Reading mutations in a minibinder for an archaeal HrcA-type protein

The target is an archaeal protein containing a winged helix-turn-helix DNA-binding domain of the HrcA transcription repressor type, and the design is a 91-residue minibinder.

Target sequence: METRLKKLDEIGLETSAFKVLCLLSFNNRPLKPLEIAEWISEKPSTVRARLSELKEYDLVLSTPEGYLSRLNQYDMLMKLYRELKKELCS

Starting design: KKSKKKKRRVIREVISQLMMMLGEDSGEGKELKEILEELEEDEDVDLDEVKKFLIDLAVSMLRQFREQYKENPEEFSEEDVEMLKEALKSA

A model of the two together, with the target as the first chain:
């Protein structure tokens, strides 16, 4: 199985998938698709599609109370740090 | 030519995510909001200086996670510890 961090690195910062993942990682509690959709101002159908993709990558998990990120705030901070150091358009 | 435009977008997104993580009411969050507003209003903002500030902030936050590890080592996986060590060496 590919590591979660390799899959995280494949997700672009400007994508709705990344926004969903960040929201879940920062909140430290389960969020339902409708809550996520309201927070990031997206359609619930889009959020559900992103959650399905993230679950397939093993980056989130589904519980009775909603979705949780398998990544913590540290993992997300490291992603942001790596992007800053990389200089995407050098 | 297009690299400055993309660099600006990446920086803006990083700022937005850090504001969410820190809280818009925090001292760092308010400073990030000011920088974000400057980026929207002034295309001549020094992106290298903003990047340097953001890197320094990220390192400071990573040091805080290191202190949390010392107090509660069982909350961190071996993978988390290795990544933290690498990030702090390269900072």
């Amino acid at each position: 199985m590919e590591t979660r961090l390799k899959k995280l690195d494949e997700i672009g910062l400007e994508t709705s998938a990344f926004k969903v993942l960040c929201l879940l990682s920062f909140n430290n509690r389960p969020l339902k698709p409708l809550e996520i959709a309201e927070w990031i101002s997206e359609k619930p159908s889009t959020v559900r599609a992103r959650l399905s993709e993230l679950k397939e990558y093993d980056l989130v998990l589904s519980t009775p109370e909603g979705y949780l990120s398998r990544l913590n705030q540290y993992d997300m901070l490291m992603k942001l740090y790596r992007e800053l150091k990389k200089e995407l358009c050098s | 030519k297009k690299s400055k435009k993309k660099k600006r977008r990446v920086i803006r997104e990083v700022i937005s995510q850090l504001m969410m993580m820190l809280g818009e009411d925090s001292g760092e969050g308010k400073e990030l909001k000011e920088i974000l507003e400057e980026l929207e209003e002034d295309e001549d903002v020094d992106l290298d200086e903003v990047k340097k500030f953001l890197i320094d902030l990220a390192v400071s936050m990573l040091r805080q996670f290191r202190e949390q590890y010392k107090e509660n080592p069982e909350e961190f996986s071996e993978e988390d510890v290795e990544m933290l060590k690498e990030a702090l060496k390269s900072a």

The binder lies against a largely hydrophobic target surface. Its helix 1 sets V14, Q17, L18, M20 and M21 against target C22, F26, L77, L80 and L84. Helix 3 covers target Q73, Y74, L77, M78 and L84 with L54, I55, M61, L62 and F65, while helix 4 meets target Y74 and M78.

All structures and outcomes here come from calculation, not experiment. Each mutant is built on, and compared with, the best design so far, called the current lead.

1. Q: What happens with M to K at position 83 and L to Y at position 84, both in helix 4?

A: The pair is predicted to be neutral, so the starting design remains the current lead. Binder residue 83 trades packing on target M78 for a salt bridge with target D75, and the new tyrosine reaches target Y74. These gains may simply offset the lost packing.

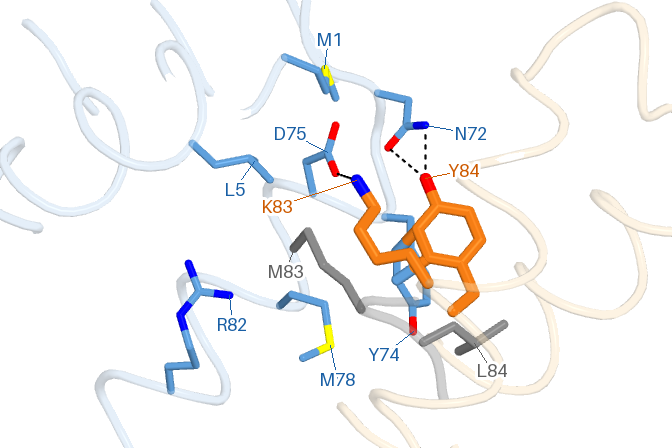
M to K at position 83 and L to Y at position 84 near target Y74, D75 and M78, with old side chains gray, new ones orange and target residues blue. Here and below, any dashes link polar atoms that lie close in one sampled model; the text follows the consensus of the predictions, so the two can differ.

2. Q: What about Q to N at position 17, in helix 1, with R to Q at position 66, in helix 3?

A: Predicted affinity rises, and this mutant becomes the current lead. The shorter N17 keeps target C22 and L80 and adds F18, whereas position 66 has no steady contact before or after. A closer fit at 17 is plausible, but neither mutation is tested alone.

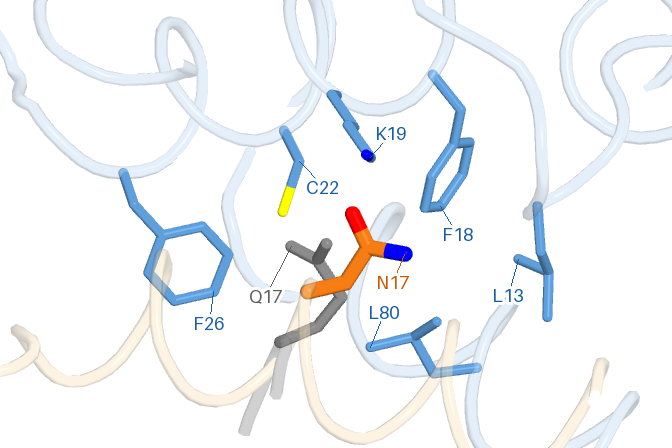
Q to N at position 17, with target F18, C22 and L80.

3. Q: How does F to Y at position 65, in helix 3, fare?

A: It is predicted to be neutral and is not kept. The ring still packs on target Q73, Y74 and L77, now also touches F26, and hydrogen-bonds to Q73. A hydroxyl gives up water to make such a bond, which may limit the gain.

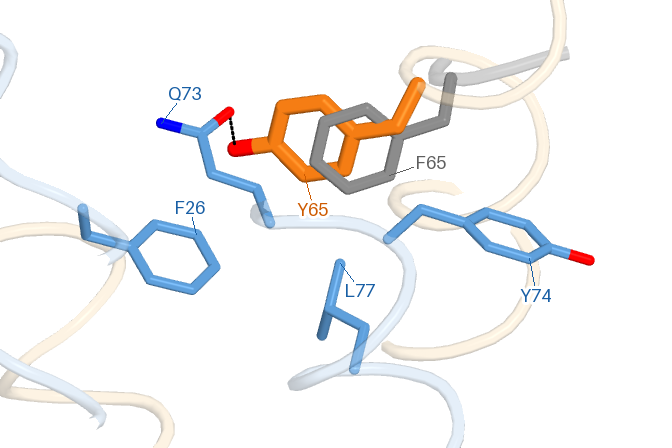
F to Y at position 65, with target F26, Q73, Y74 and L77.

4. Q: What follows from E to K at position 13 and M to D at position 20, both in helix 1?

A: The calculation strongly disfavors them, and both are dropped. Binder E13 had packed on target L13 and E14, and binder M20 on target K19 and L23. The mutant cannot be placed reliably, so its contacts offer no explanation. Reversing one charge or putting another against a leucine could each be costly.

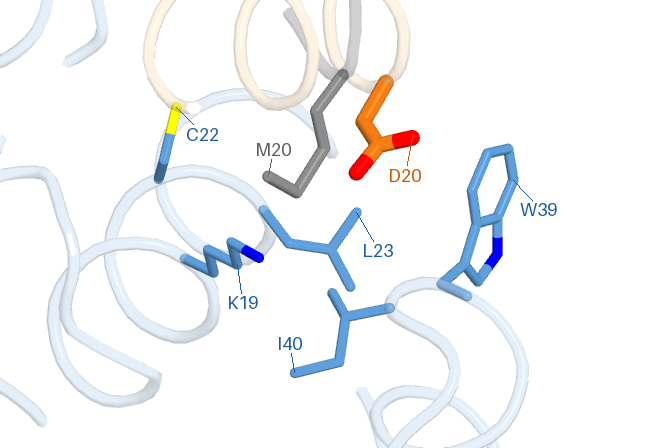
M to D at position 20, laid onto the earlier pose, with target K19, C22 and L23.

5. Q: Does A to M at position 58, together with F to Y at position 65, alter the prediction?

A: The modelled interaction gets stronger, giving a new current lead. In helix 3, A58 only grazed target L77 and Y81, but methionine packs on both, plus L80 and L84. Binder Y65 again hydrogen-bonds to target Q73. Since that mutation alone was neutral, filling the hydrophobic space at 58 probably drives the gain.

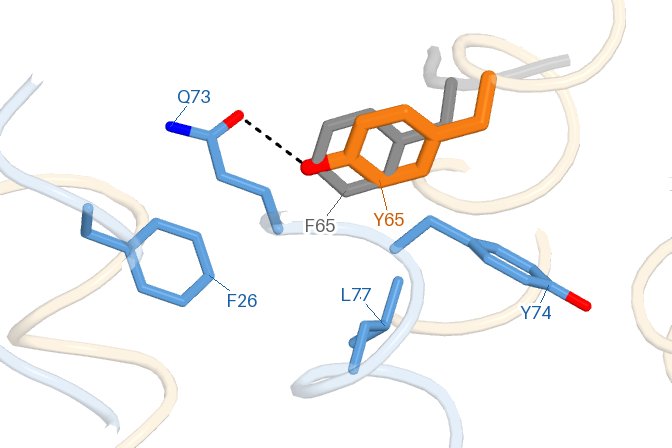
F to Y at position 65, beside target F26, Q73, Y74 and L77.

6. Q: What do L to N at position 54 and L to M at position 62 do in helix 3?

A: Predicted affinity falls sharply, and the current lead stands. Polar N54 hardly reaches target L84, where leucine had packed. Binder M62 keeps target M78 but loses Y74 and L77. Either loss of hydrophobic cover could be responsible.

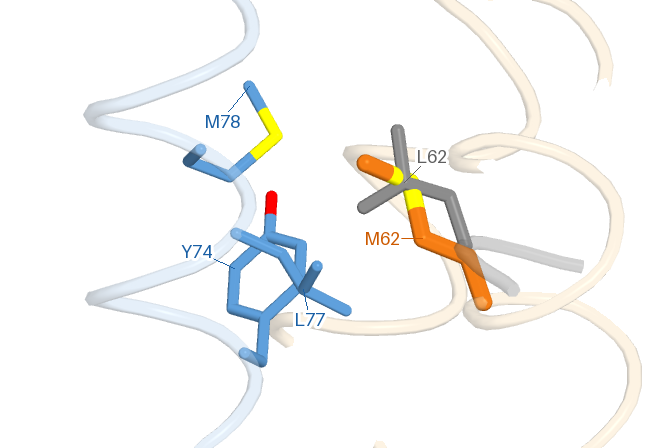
L to M at position 62, with target Y74, L77 and M78.

7. Q: And L to M at position 18, in helix 1, with D to F at position 80, in helix 4?

A: The modelled interaction is about unchanged, so neither is kept. Binder M18 slackens its contact with target L80. Binder F80 packs on target Y74 and M78 and removes a like charge near D75, but the backbone hydrogen bond to Y74 goes. The pose shifts, and gains and losses may cancel.

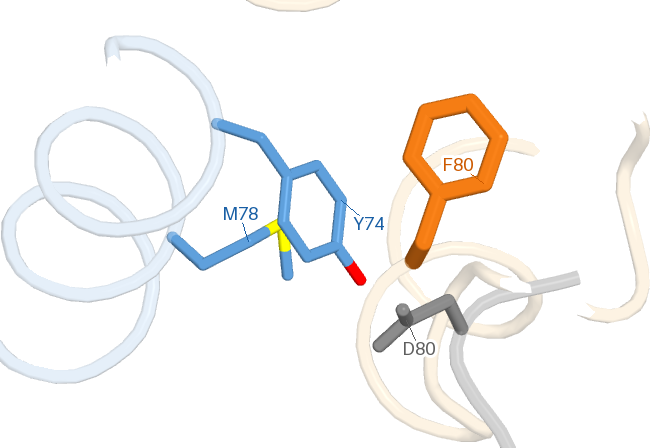
D to F at position 80, with the old binder laid onto the new pose, beside target Y74 and M78.

8. Q: What is the effect of M to I at position 20?

A: It is predicted to be beneficial and joins the current lead. Isoleucine keeps target C22 and L23 and adds K19, while binder N17 and M21 also gain packing on C22. The stiffer, branched side chain may seat helix 1 more snugly.

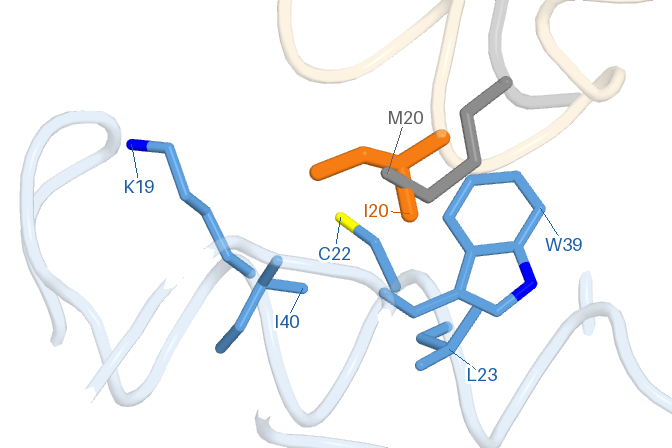
M to I at position 20, with target K19, C22 and L23.

9. Q: How do K to R at position 6, in helix 1, and Y to M at position 69, in helix 3, perform?

A: The pair is disfavored by the calculation and set aside. Binder R6 gains a salt bridge with target E87 and a hydrogen bond to S90. However, M69 loses the tyrosine's packing on target N72 and hydrogen bond to Q73, which may outweigh those additions.

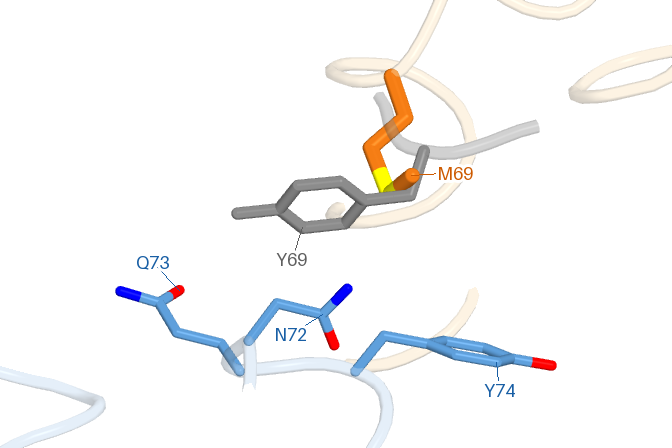
Y to M at position 69, with target N72, Q73 and Y74.

10. Q: What results from L to R at position 54 and Y to W at position 69?

A: The modelled interaction gets much weaker, and both are discarded. Binder W69, though aromatic, holds neither target N72 nor Q73. Like the leucine in this lead, R54 only brushes target L84, but it brings a charge near that hydrophobic residue. The pose shifts, and either mutation could be the cause.

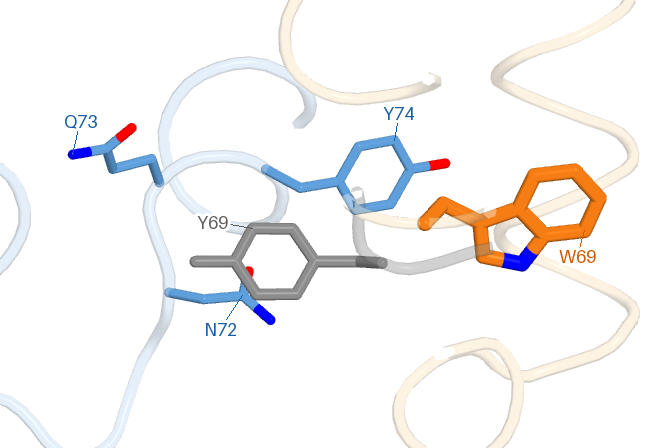
Y to W at position 69, with target N72, Q73 and Y74.

11. Q: Does E to D at position 13 matter?

A: Predicted affinity holds steady, as does the current lead. The shorter acid loses a salt bridge with target K19, packs on target L13 and E14, and sits near the like charge of E14. That bridge therefore seems dispensable.

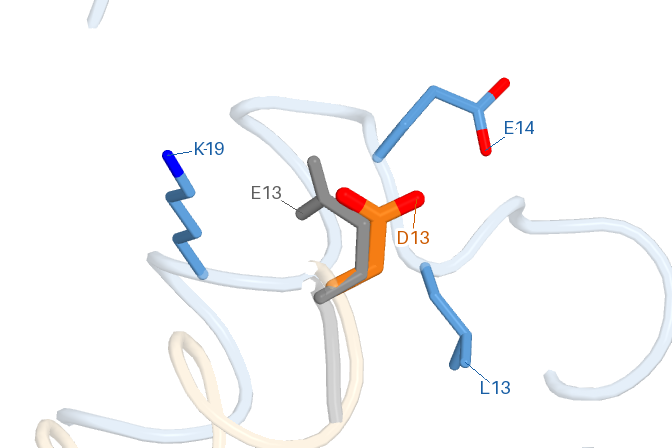
E to D at position 13, with target L13, E14 and K19.

12. Q: What does L to Y at position 62 do?

A: It is predicted to be deleterious and is not adopted. Leucine packed on target Y74, L77, M78 and Y81, while tyrosine retains only Y74. A bulky, flat ring probably fits this recess poorly.

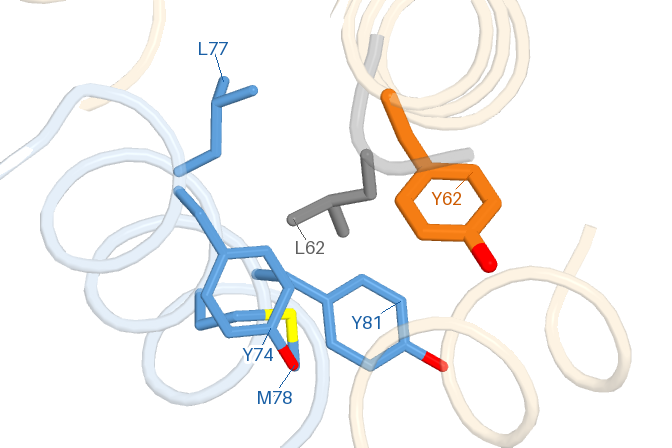
L to Y at position 62, with target Y74, L77, M78 and Y81.

13. Q: What comes of M to E at position 21, in helix 1, with M to L at position 58?

A: Predicted affinity falls steeply, so the current lead stays. Binder M21 packed on target C22, F26, M76, L77 and L80; glutamate keeps only F26. Binder L58 trades target L84 for L77, and the pose shifts. A charge in this oily patch is a likely cost, though the mutations are not separated.

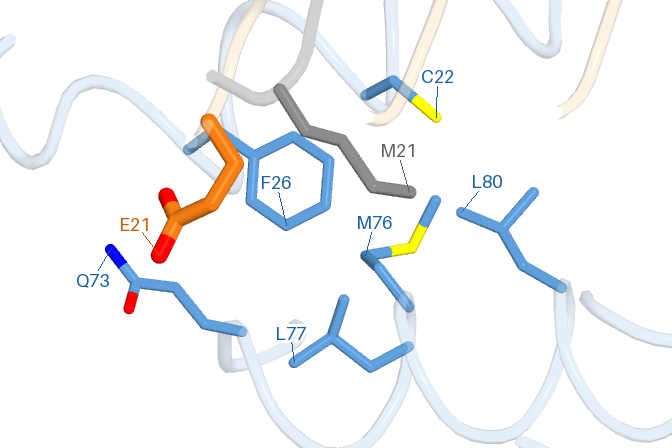
M to E at position 21, with target C22, F26, M76, L77 and L80.

14. Q: How does N to S at position 17 compare?

A: It is predicted to be neutral, and asparagine stays. Serine keeps target L80 but gives up F18, C22 and a hydrogen bond to the backbone of target L13. The contacts do not explain why this costs so little.

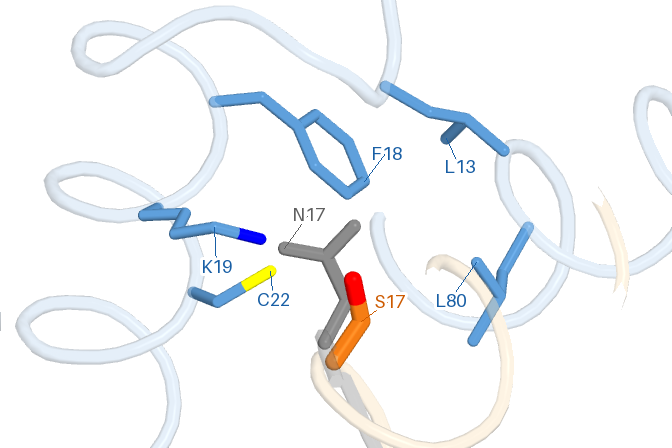
N to S at position 17, with target L13, F18, C22 and L80.

15. Q: What about E to L at position 75, in a loop, with D to E at position 80?

A: The modelled interaction weakens, and neither is carried forward. Binder E75 and D80 lose their salt bridges with target R82 and K85, respectively. Leucine finds no steady partner, and E80 hydrogen-bonds to target N72 instead. The lost charge pairing may account for the decline.

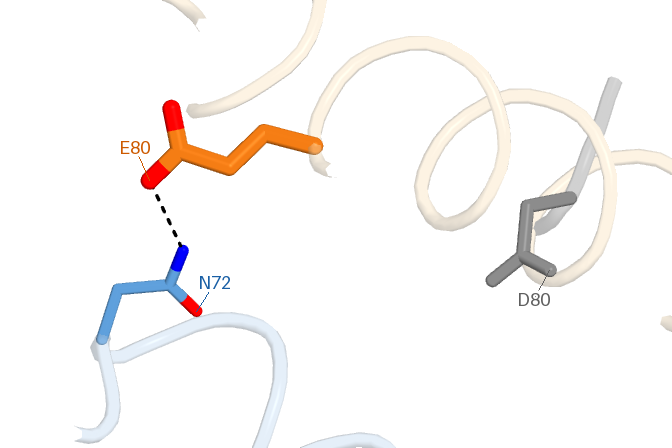
D to E at position 80, with the old binder laid onto the new pose, beside target N72.

16. Q: What happens in helix 3 with M to F at position 61 and Q to M at position 66?

A: The calculation disfavors this mutant, leaving the current lead in place. Binder F61 scarcely meets target L77, where methionine had packed, and residue 66 loses its faint contact with target Y74. The pose shifts, perhaps because a rigid ring cannot settle as methionine does.

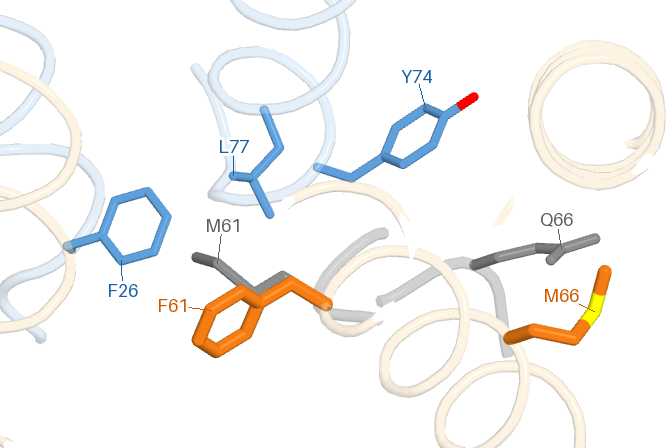
M to F at position 61 and Q to M at position 66, with target F26, Y74 and L77.

17. Q: How do E to M at position 75 and V to T at position 81, in helix 4, fare?

A: Predicted affinity falls, and both are dropped. Binder M75 gives up the salt bridge with target R82 and only skims N72. Binder residue 81 is marginal in either form, brushing target Y81 before and Y74 after. Losing E75 may matter, although binder D80 takes over the pairing with R82.

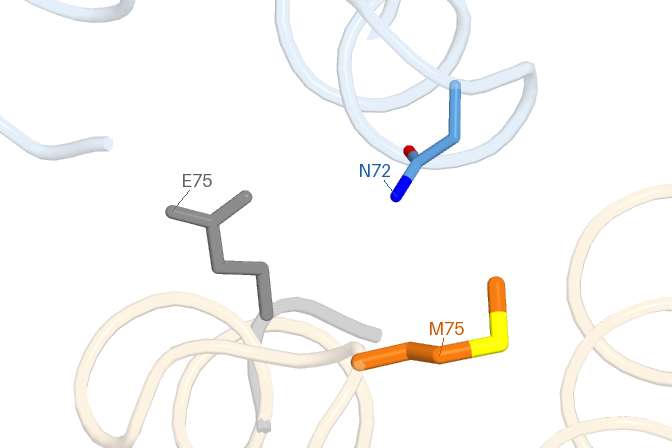
E to M at position 75, with the old binder laid onto the new pose, beside target N72.

18. Q: What follows from M to I at position 21 and K to G at position 51, in helix 3?

A: The pair is predicted to be beneficial and becomes the current lead. Binder I21 keeps target C22 and F26 but releases M76, L77 and L80, and G51 largely gives up the lysine's packing on target L88. The pose shifts, bringing binder K6, V10 and E13 against target E87, L84 and L13, respectively. Smaller side chains may permit better seating, but neither mutation can be credited alone.

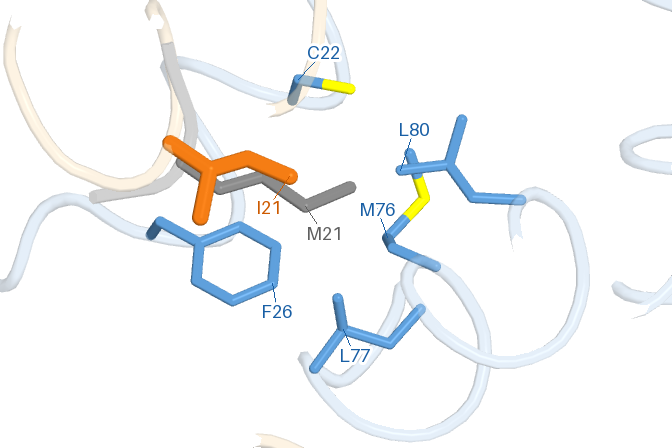
M to I at position 21, with target C22, F26, M76, L77 and L80.

This mutant is the best design overall, with a confidently modelled interface and predicted binding far stronger than at the start. It carries N17, I20, I21, G51, M58, Y65 and Q66.

Final design: KKSKKKKRRVIREVISNLMIILGEDSGEGKELKEILEELEEDEDVDLDEVGKFLIDLMVSMLRQYQEQYKENPEEFSEEDVEMLKEALKSA

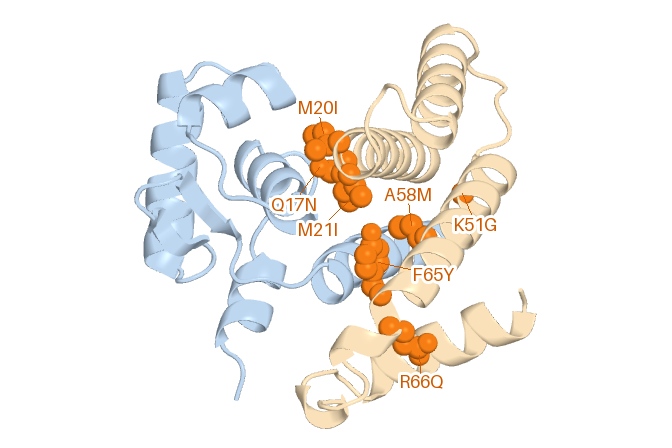
The final complex, with the target pale blue, the binder pale orange and side chains that differ from the start as orange spheres.

The predictions favor well-fitted hydrophobic side chains on two binder helices. Helix 1 does well with isoleucines at 20 and 21, covering target C22, L23 and F26, and a small polar residue at 17. Helix 3 does well with M58 against target L80, Y81 and L84, L62 against target Y74, L77 and M78, and aliphatic residues at 54 and 61. Near target N72 to Y74, the predictions support phenylalanine or tyrosine at binder position 65 and tyrosine at 69, with an acid retained at 75.

The clearest single mutation to avoid is tyrosine at 62. Acids at 20 or 21, polar or charged residues at 54, phenylalanine at 61 and replacements at 69 or 75 also appear in disfavored mutants, though always alongside another mutation. Extra salt bridges and hydrogen bonds do not reliably raise predicted affinity, so the shape of the hydrophobic fit appears to matter most.